Biochemist: Which surface of the target does this minibinder cover?

Structural biologist: The target is the bacterial iron-binding protein IscA. The binder lies across a glycine-rich loop, its flanking strands and a short helix bearing basic side chains. All structures and binding effects here come from prediction, not from laboratory measurement.

Biochemist: The target sequence is MQGTTLPVQITERAVARIKQLLARRGKPDAYLRIGVRAGGCSGLEYVMQPEDAPRPNDLQFEHEGLRILIDPKSARILQGTTIDYTGELIGSGFRFHNPNAKRQCGCGTSFSL

The starting binder, with 72 residues, is SGLDEMLERIEKMSLEEARDFVLQFLALPEGEDAKQFENLSKEQLKKAYEVIMNADDVSDEEYIARLKAVIQ

In silico complex, binder last:
């Protein structure tokens, strides 16, 4: 029996912080979109944002009580990425480490949630 | 747009730098040979980057078809 697995690893600290942020926005039951777009110092800008419904062809996952949406492009690029929450005061406090990227920013990458 | 900024950066890179930069994001479906893409021109690399970053809603089959169209 084979199932689709979440292409990213999300640490317990990151899950807890994401839930906190969703609750603060009044959206504790929203889907979480995890994706990438062109930009940033490495050529990738990581995106996390609440969404109300899946888009066509979204991959859907449930992880630690989070309902996660990832588009097919982002799933290809993000494979093997770790998402952690470090609590750093600069930026969002989240850190993305993508083993396929040639450059990594010291604090991870920029995004807003 | 962030895509437009990255396309400008690619244009300013050397050809070898552009190859290294773009091809790190190339995710080929099983069975596809990466050698098809190893000698792309700067213009082809820019188009490949666009294909990679704009394939939000496309299957692996359509994705590879779009990538192969870049080299034709």
């Amino acid at each position: 029996m084979q199932g689709t697995t979440l292409p990213v690893q999300i640490t317990e600290r990151a899950v807890a912080r994401i839930k906190q942020l969703l609750a603060r926005r009044g959206k504790p039951d929203a889907y979480l979109r995890i994706g990438v777009r062109a930009g940033g110092c490495s050529g990738l800008e990581y995106v996390m944002q609440p969404e109300d419904a899946p888009r066509p062809n979204d991959l859907q996952f449930e992880h630690e009580g989070l309902r996660i949406l990832i588009d097919p492009k982002s799933a290809r690029i993000l494979q093997g990425t770790t998402i952690d929450y470090t609590g750093e005061l600069i930026g969002s406090g989240f850190r993305f480490h993508n083993p396929n990227a040639k450059r990594q920013c010291g604090c991870g990458t920029s995004f807003s949630l | 747009s962030g895509l437009d900024e990255m396309l400008e950066r690619i244009e300013k890179m050397s050809l070898e730098e552009a190859r290294d930069f773009v091809l790190q994001f190339l995710a080929l479906p099983e069975g596809e040979d990466a050698k098809q893409f190893e000698n792309l021109s700067k213009e082809q690399l820019k188009k490949a980057y666009e294909v990679i970053m704009n394939a939000d809603d496309v299957s692996d089959e359509e994705y590879i078809a779009r990538l192969k169209a870049v080299i034709q």

The first change is Phe25Thr, in the binder's second helix. What does the phenylalanine touch?

Structural biologist: It rests on the target's Gly43 and Leu44. The change is expected to help, so this variant becomes the working design. Threonine keeps only Leu44, while the binder's Phe21, Pro29 and Met53 gain contacts with the target's Ser42, Arg76 and Arg37, respectively. The smaller side chain may let its neighbours settle differently.

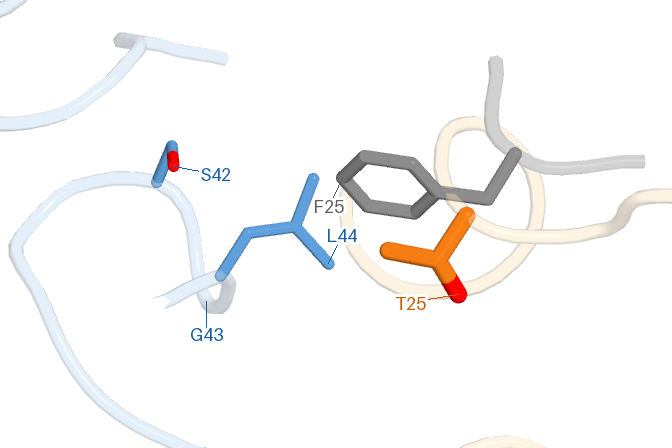
Phe25Thr near the target's Ser42, Gly43 and Leu44, with the old side chain gray, the new one orange and target residues blue. Each close-up shows one of several predicted models, with close polar atoms joined by dashes; the text counts only contacts that most of the models share.

Biochemist: What about Arg9Gln together with Ala55Val?

Structural biologist: Arg9, in the first helix, hydrogen-bonds to the target backbone at Gly40 and Cys41, and Ala55, in a loop, touches the target's Lys73. Predicted affinity is lower. Gln9 finds no lasting partner, Val55 makes a backbone hydrogen bond to the target's Arg55, and the binder's Asp56 loses its salt bridge to Lys73. Either change could be responsible.

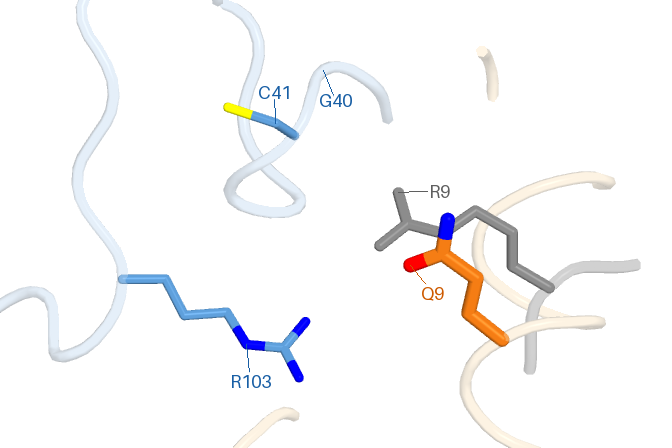
Arg9Gln beside the target's Gly40, Cys41 and Arg103.

Biochemist: And lengthening that loop aspartate, with Asp56Glu?

Structural biologist: Asp56 pairs with the target's Lys73 while lying near the like-charged Asp71. Predicted affinity is essentially unchanged, and the aspartate stays. Glutamate pairs with the target's Arg55 instead, so one salt bridge seems to offset the other.

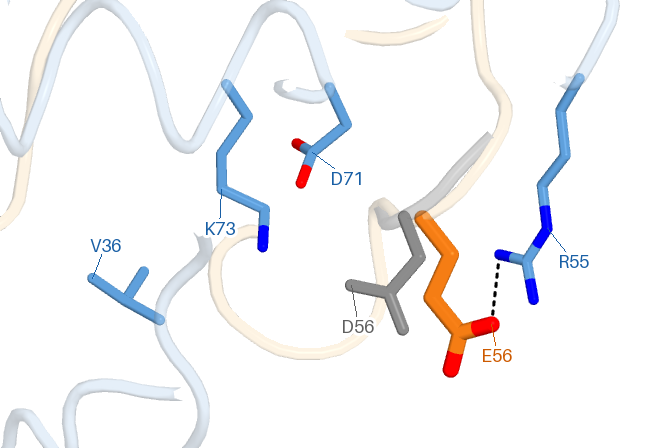
Asp56Glu among the target's Arg55, Asp71 and Lys73.

Biochemist: How does Pro29Asn fare?

Structural biologist: Pro29, in the loop after the second helix, lies against the target's Arg76. The change is expected to hurt badly, and the binder can no longer be placed reliably. Proline restricts the backbone, so it may hold this loop in a shape that fits the target.

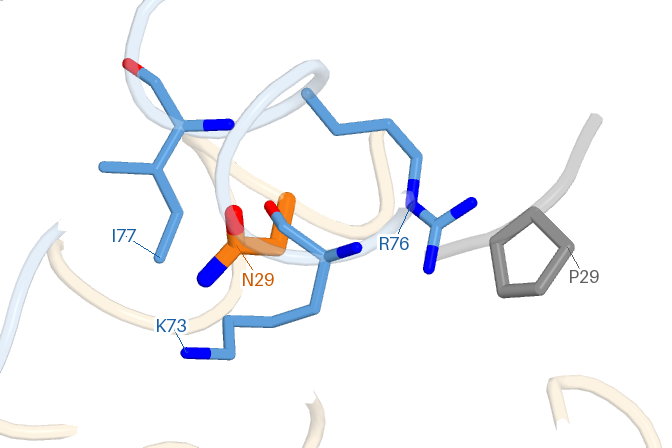
Pro29Asn, overlaid on the earlier pose, near the target's Lys73, Arg76 and Ile77.

Biochemist: Suppose Pro29Asp is combined with Met6Phe.

Structural biologist: Besides that proline on Arg76, this replaces a first-helix methionine covering the target's Ala38 and Gly39. The variant is expected to be a much weaker binder, again with no dependable docking position. Losing proline might suffice, given the asparagine result, so Phe6 cannot be judged separately.

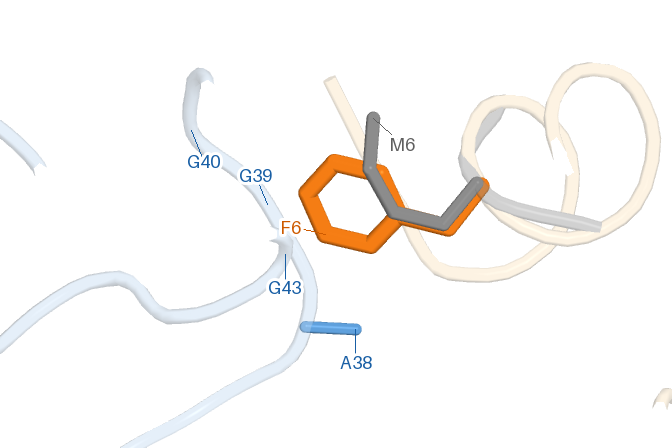
Met6Phe, overlaid on the earlier pose, near the target's Ala38, Gly39, Gly40 and Gly43.

Biochemist: What does Ala55Ser do?

Structural biologist: The alanine sits against the target's Lys73. With serine the modelled interface improves, and the working design takes it on. Serine only grazes the target's Asp71 and Lys73, but the binder's Ile52 gains a backbone hydrogen bond to Lys73, and its Ala27 meets the target's Ile77. The benefit may be indirect, through the shape of the loop.

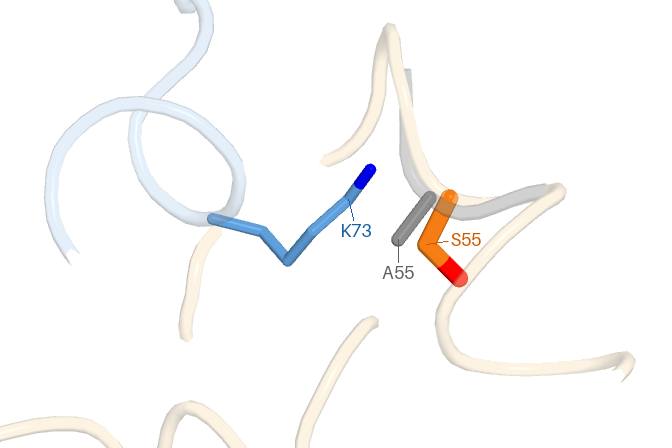
Ala55Ser beside the target's Lys73.

Biochemist: Next is Ile52Phe, in the third helix.

Structural biologist: Ile52 contributes that backbone hydrogen bond to the target's Lys73. Predicted affinity falls sharply. Phenylalanine keeps the bond and presses against Lys73 and Ile77, but the binder's Leu3 and Met6 lose their hold on the target's Ala38, and Met6 also leaves Gly39. The ring probably shifts the binder, gaining local packing at a cost elsewhere.

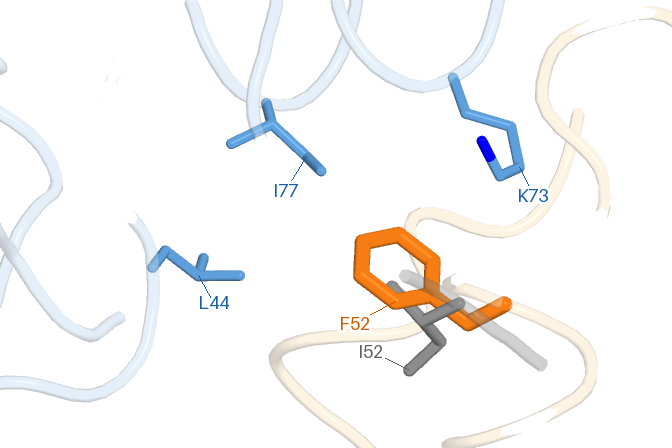
Ile52Phe near the target's Leu44, Lys73 and Ile77.

Biochemist: And Tyr63Ile, in the fourth helix?

Structural biologist: The tyrosine leans on the target's Lys73. The modelled interface is about as good either way, so tyrosine remains. Isoleucine touches both Pro72 and Lys73 on the target, while contacts elsewhere come and go. An aromatic ring appears unnecessary here.

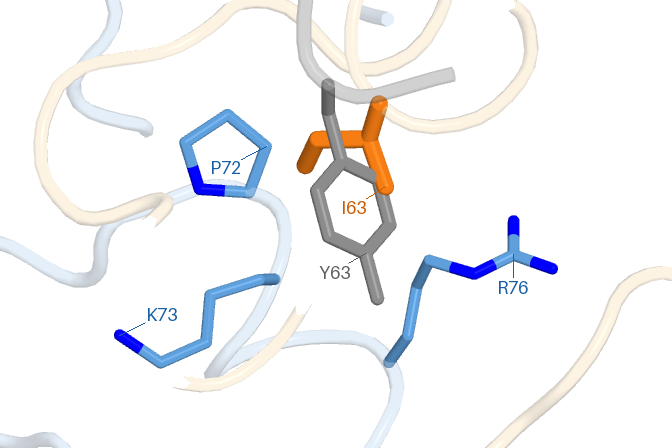
Tyr63Ile near the target's Pro72, Lys73 and Arg76.

Biochemist: What happens with Leu3Phe?

Structural biologist: Leu3, early in the first helix, contacts the target's Ala38. This variant is expected to bind far more weakly. Phenylalanine still touches Ala38, and the contacts leave the drop unexplained.

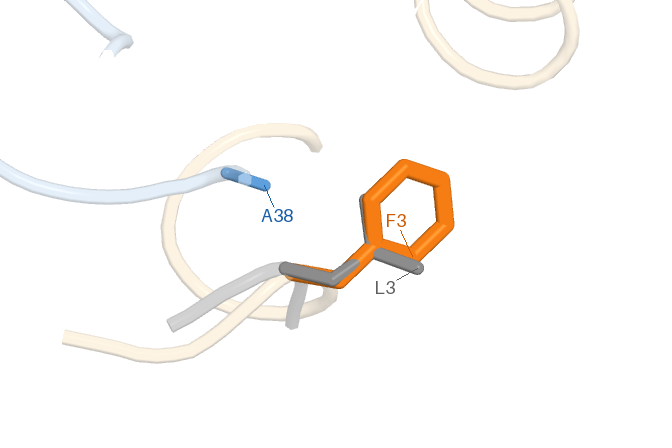
Leu3Phe beside the target's Ala38.

Biochemist: How does Asp56Glu behave now that Ser55 is next door?

Structural biologist: The aspartate still pairs with the target's Lys73, close to Asp71. This time the change is expected to hurt. Glutamate again switches to the target's Arg55, an exchange that apparently no longer breaks even in the altered loop.

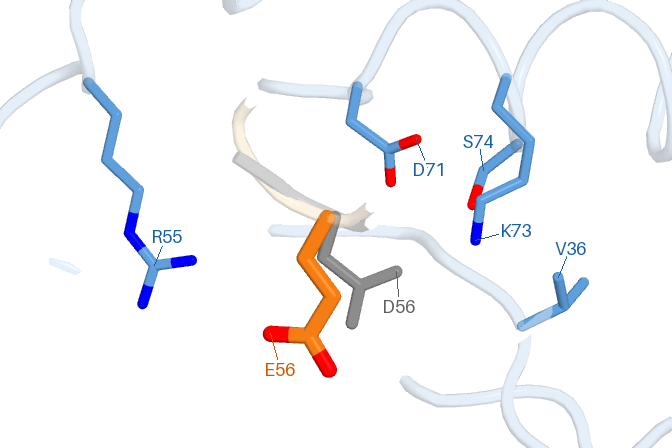
Asp56Glu near the target's Arg55, Asp71, Lys73 and Ser74.

Biochemist: What about Met53Pro, in the third helix?

Structural biologist: Met53 spreads across the target's Arg37, Ala38 and Leu44. The modelled interface deteriorates severely. Proline reaches only Ala38, and the binder's Leu3, Arg9 and Phe21 also lose packing. Proline lacks methionine's reach and a backbone amide hydrogen, so it probably both leaves a gap and distorts the helix.

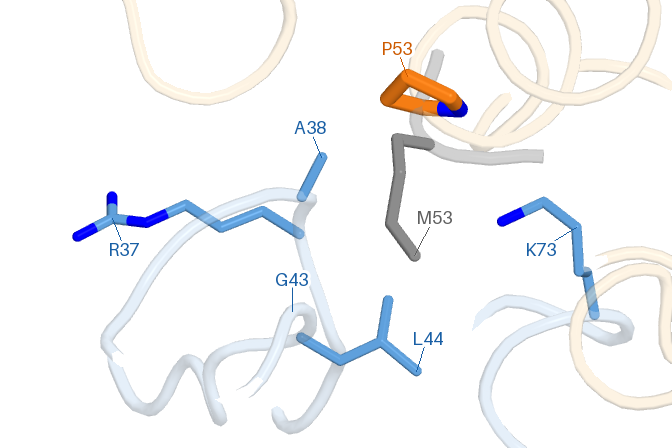
Met53Pro near the target's Arg37, Ala38 and Leu44.

Biochemist: Then comes a pair, Phe21Leu and Val58Ala.

Structural biologist: Phe21, in the second helix, covers the target's Ser42 and Gly43, while the loop residue Val58 just brushes the target's Asn57 and Pro72. The variant is expected to be a stronger binder, and both changes are kept. Both new side chains touch those same partners only lightly. The binder's Asp56 now packs against the target's Asp71, and its Asp57 makes a backbone hydrogen bond to the target's Asn57. Less bulk may allow a better fit, but neither change can be credited alone.

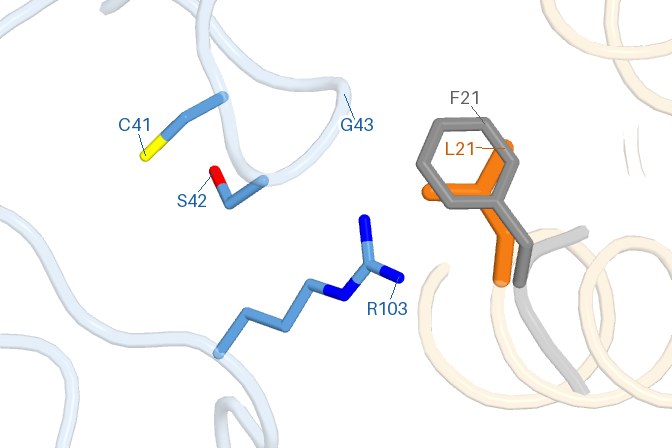
Phe21Leu near the target's Cys41, Ser42 and Gly43.

Biochemist: And Asp56Glu in this new setting?

Structural biologist: Here the aspartate lies against the target's Asp71 and forms its salt bridge with Lys73. Predicted affinity is lower with glutamate. It keeps the Asp71 contact but forms no salt bridge, although the binder's Asp57 gains one with the target's Arg55. Glutamate misses Lys73 in each setting, suggesting that the shorter acid has the more suitable reach.

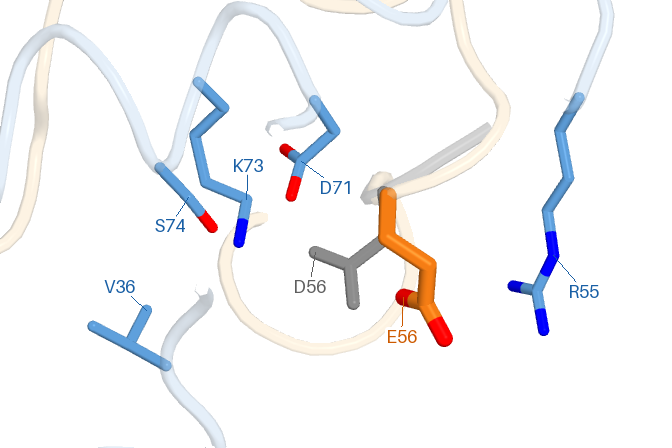
Asp56Glu with the target's Arg55, Asp71, Lys73 and Ser74 around it.

Biochemist: What does Ser55Asn do to that loop?

Structural biologist: The serine makes only glancing contact with the target's Asp71 and Lys73. The modelled interface deteriorates. Asparagine skims Lys73 alone, and the contacts offer little explanation. A small side chain may suit this loop, which would also fit the earlier valine variant, though that carried another change.

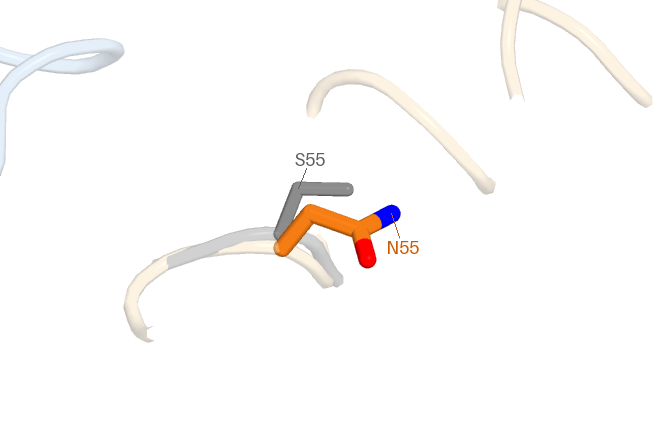
Ser55Asn, with no target residue close enough to be drawn.

Biochemist: How about Asp20Gly, in the second helix?

Structural biologist: Asp20 forms a salt bridge with the target's Lys102. Predicted affinity hardly moves, and the working design keeps aspartate. Glycine has no persistent contact with the target, so the bridge seems to add little, as is common for charge pairs exposed to water.

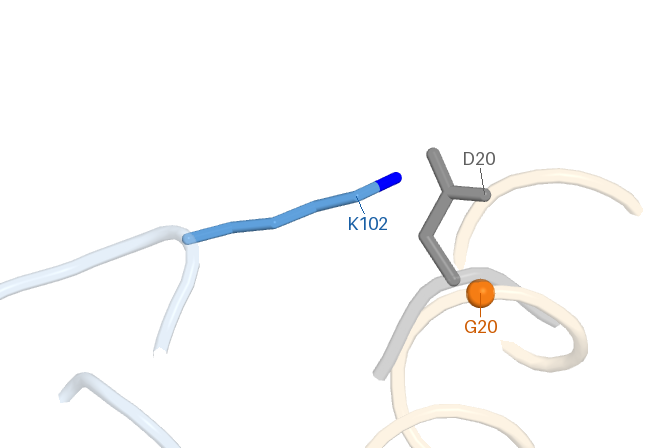
Asp20Gly beside the target's Lys102.

Biochemist: And Leu28Val?

Structural biologist: This loop leucine only brushes the target's Arg76. The change is expected to make no real difference, and leucine stays. Valine makes the same faint contact, so the interface probably depends little on this side chain.

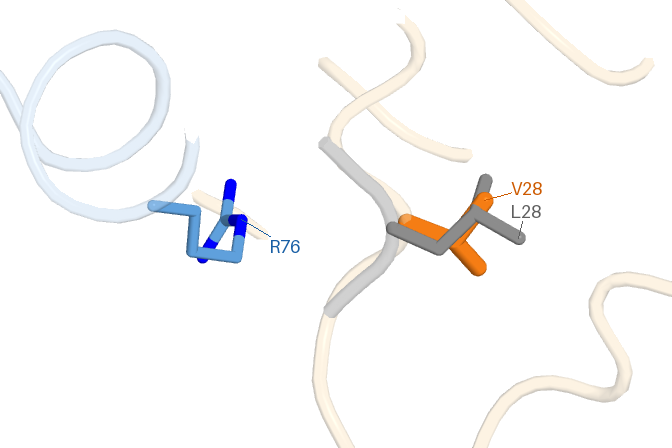
Leu28Val beside the target's Arg76.

Biochemist: What happens with Thr25Phe, which restores the starting residue?

Structural biologist: Thr25 touches just the target's Leu44. Predicted affinity is higher, and phenylalanine returns to the working design. The ring spans the target's Gly43, Leu44 and now Ile77, while the binder's Tyr49 gains a hydrogen bond to the target backbone at Gly39. Since removing this ring was favored earlier, context evidently matters. Perhaps the smaller Leu21, a helix turn away, makes room, though positions 55 and 58 have changed too.

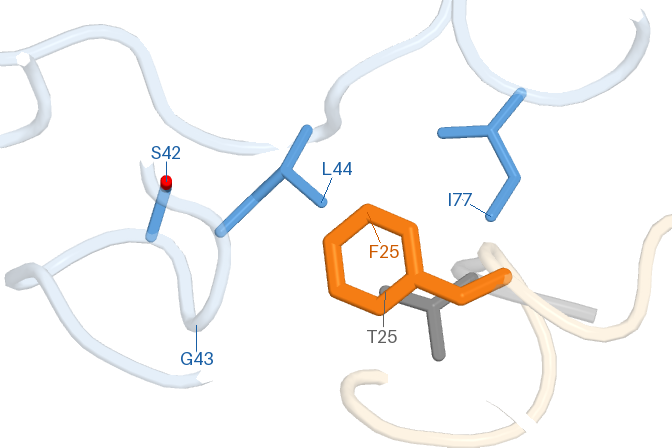
Thr25Phe near the target's Gly43, Leu44 and Ile77.

Biochemist: What about Tyr49Ala with Ile52Val, both in the third helix?

Structural biologist: Tyr49 rests on the target's Ala38 and hydrogen-bonds to the backbone of Gly39 and Gly43, while Ile52 has its backbone bond to Lys73. Together the changes are expected to hurt greatly. Ala49 has no stable contact, Val52 keeps its bond and packs against Lys73, and the binder's Leu3 and Met6 lose contacts. Losing tyrosine is the likelier cause, but it is not tested alone.

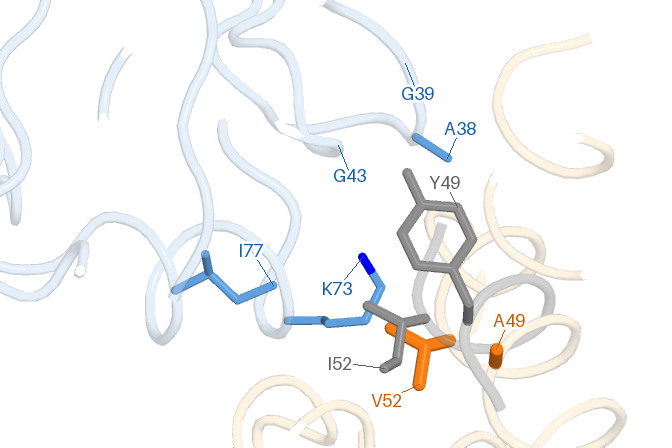
Tyr49Ala and Ile52Val near the target's Ala38, Gly39, Gly43, Lys73 and Ile77.

Biochemist: Which design comes out best overall?

Structural biologist: The one carrying Phe21Leu, Ala55Ser and Val58Ala, with Phe25 restored. It is expected to be a much stronger binder than the starting design, and its interface is predicted with confidence.

Its sequence is SGLDEMLERIEKMSLEEARDLVLQFLALPEGEDAKQFENLSKEQLKKAYEVIMNSDDASDEEYIARLKAVIQ

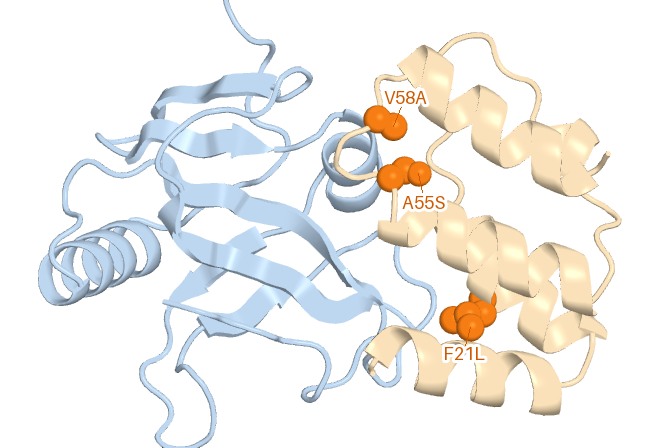
The final complex, with the target pale blue, the binder pale orange and side chains that differ from the start as orange spheres.

Biochemist: So what does this target want from a binder?

Structural biologist: The predictions favor nonpolar cover over the target's Ala38, Gly39, Gly43, Leu44 and Ile77, supplied by the binder's Leu3, Met6, Met53 and, in the final setting, Phe25. The glycine-rich loop offers exposed backbone, which suits hydrogen bonds from the binder's Tyr49 and Arg9, though neither is changed in isolation.

Along the target's basic helix, they favor Pro29 against Arg76, Ile52 beside Lys73, a small serine at binder position 55 and aspartate at 56 to pair with Lys73. Leu21 and Ala58 are favored as a pair, while binder positions 20, 28 and 63 tolerate the replacements tried. The predictions argue against phenylalanine at 3 or 52, proline at 53, asparagine at 55, glutamate at 56 and giving up the proline at 29.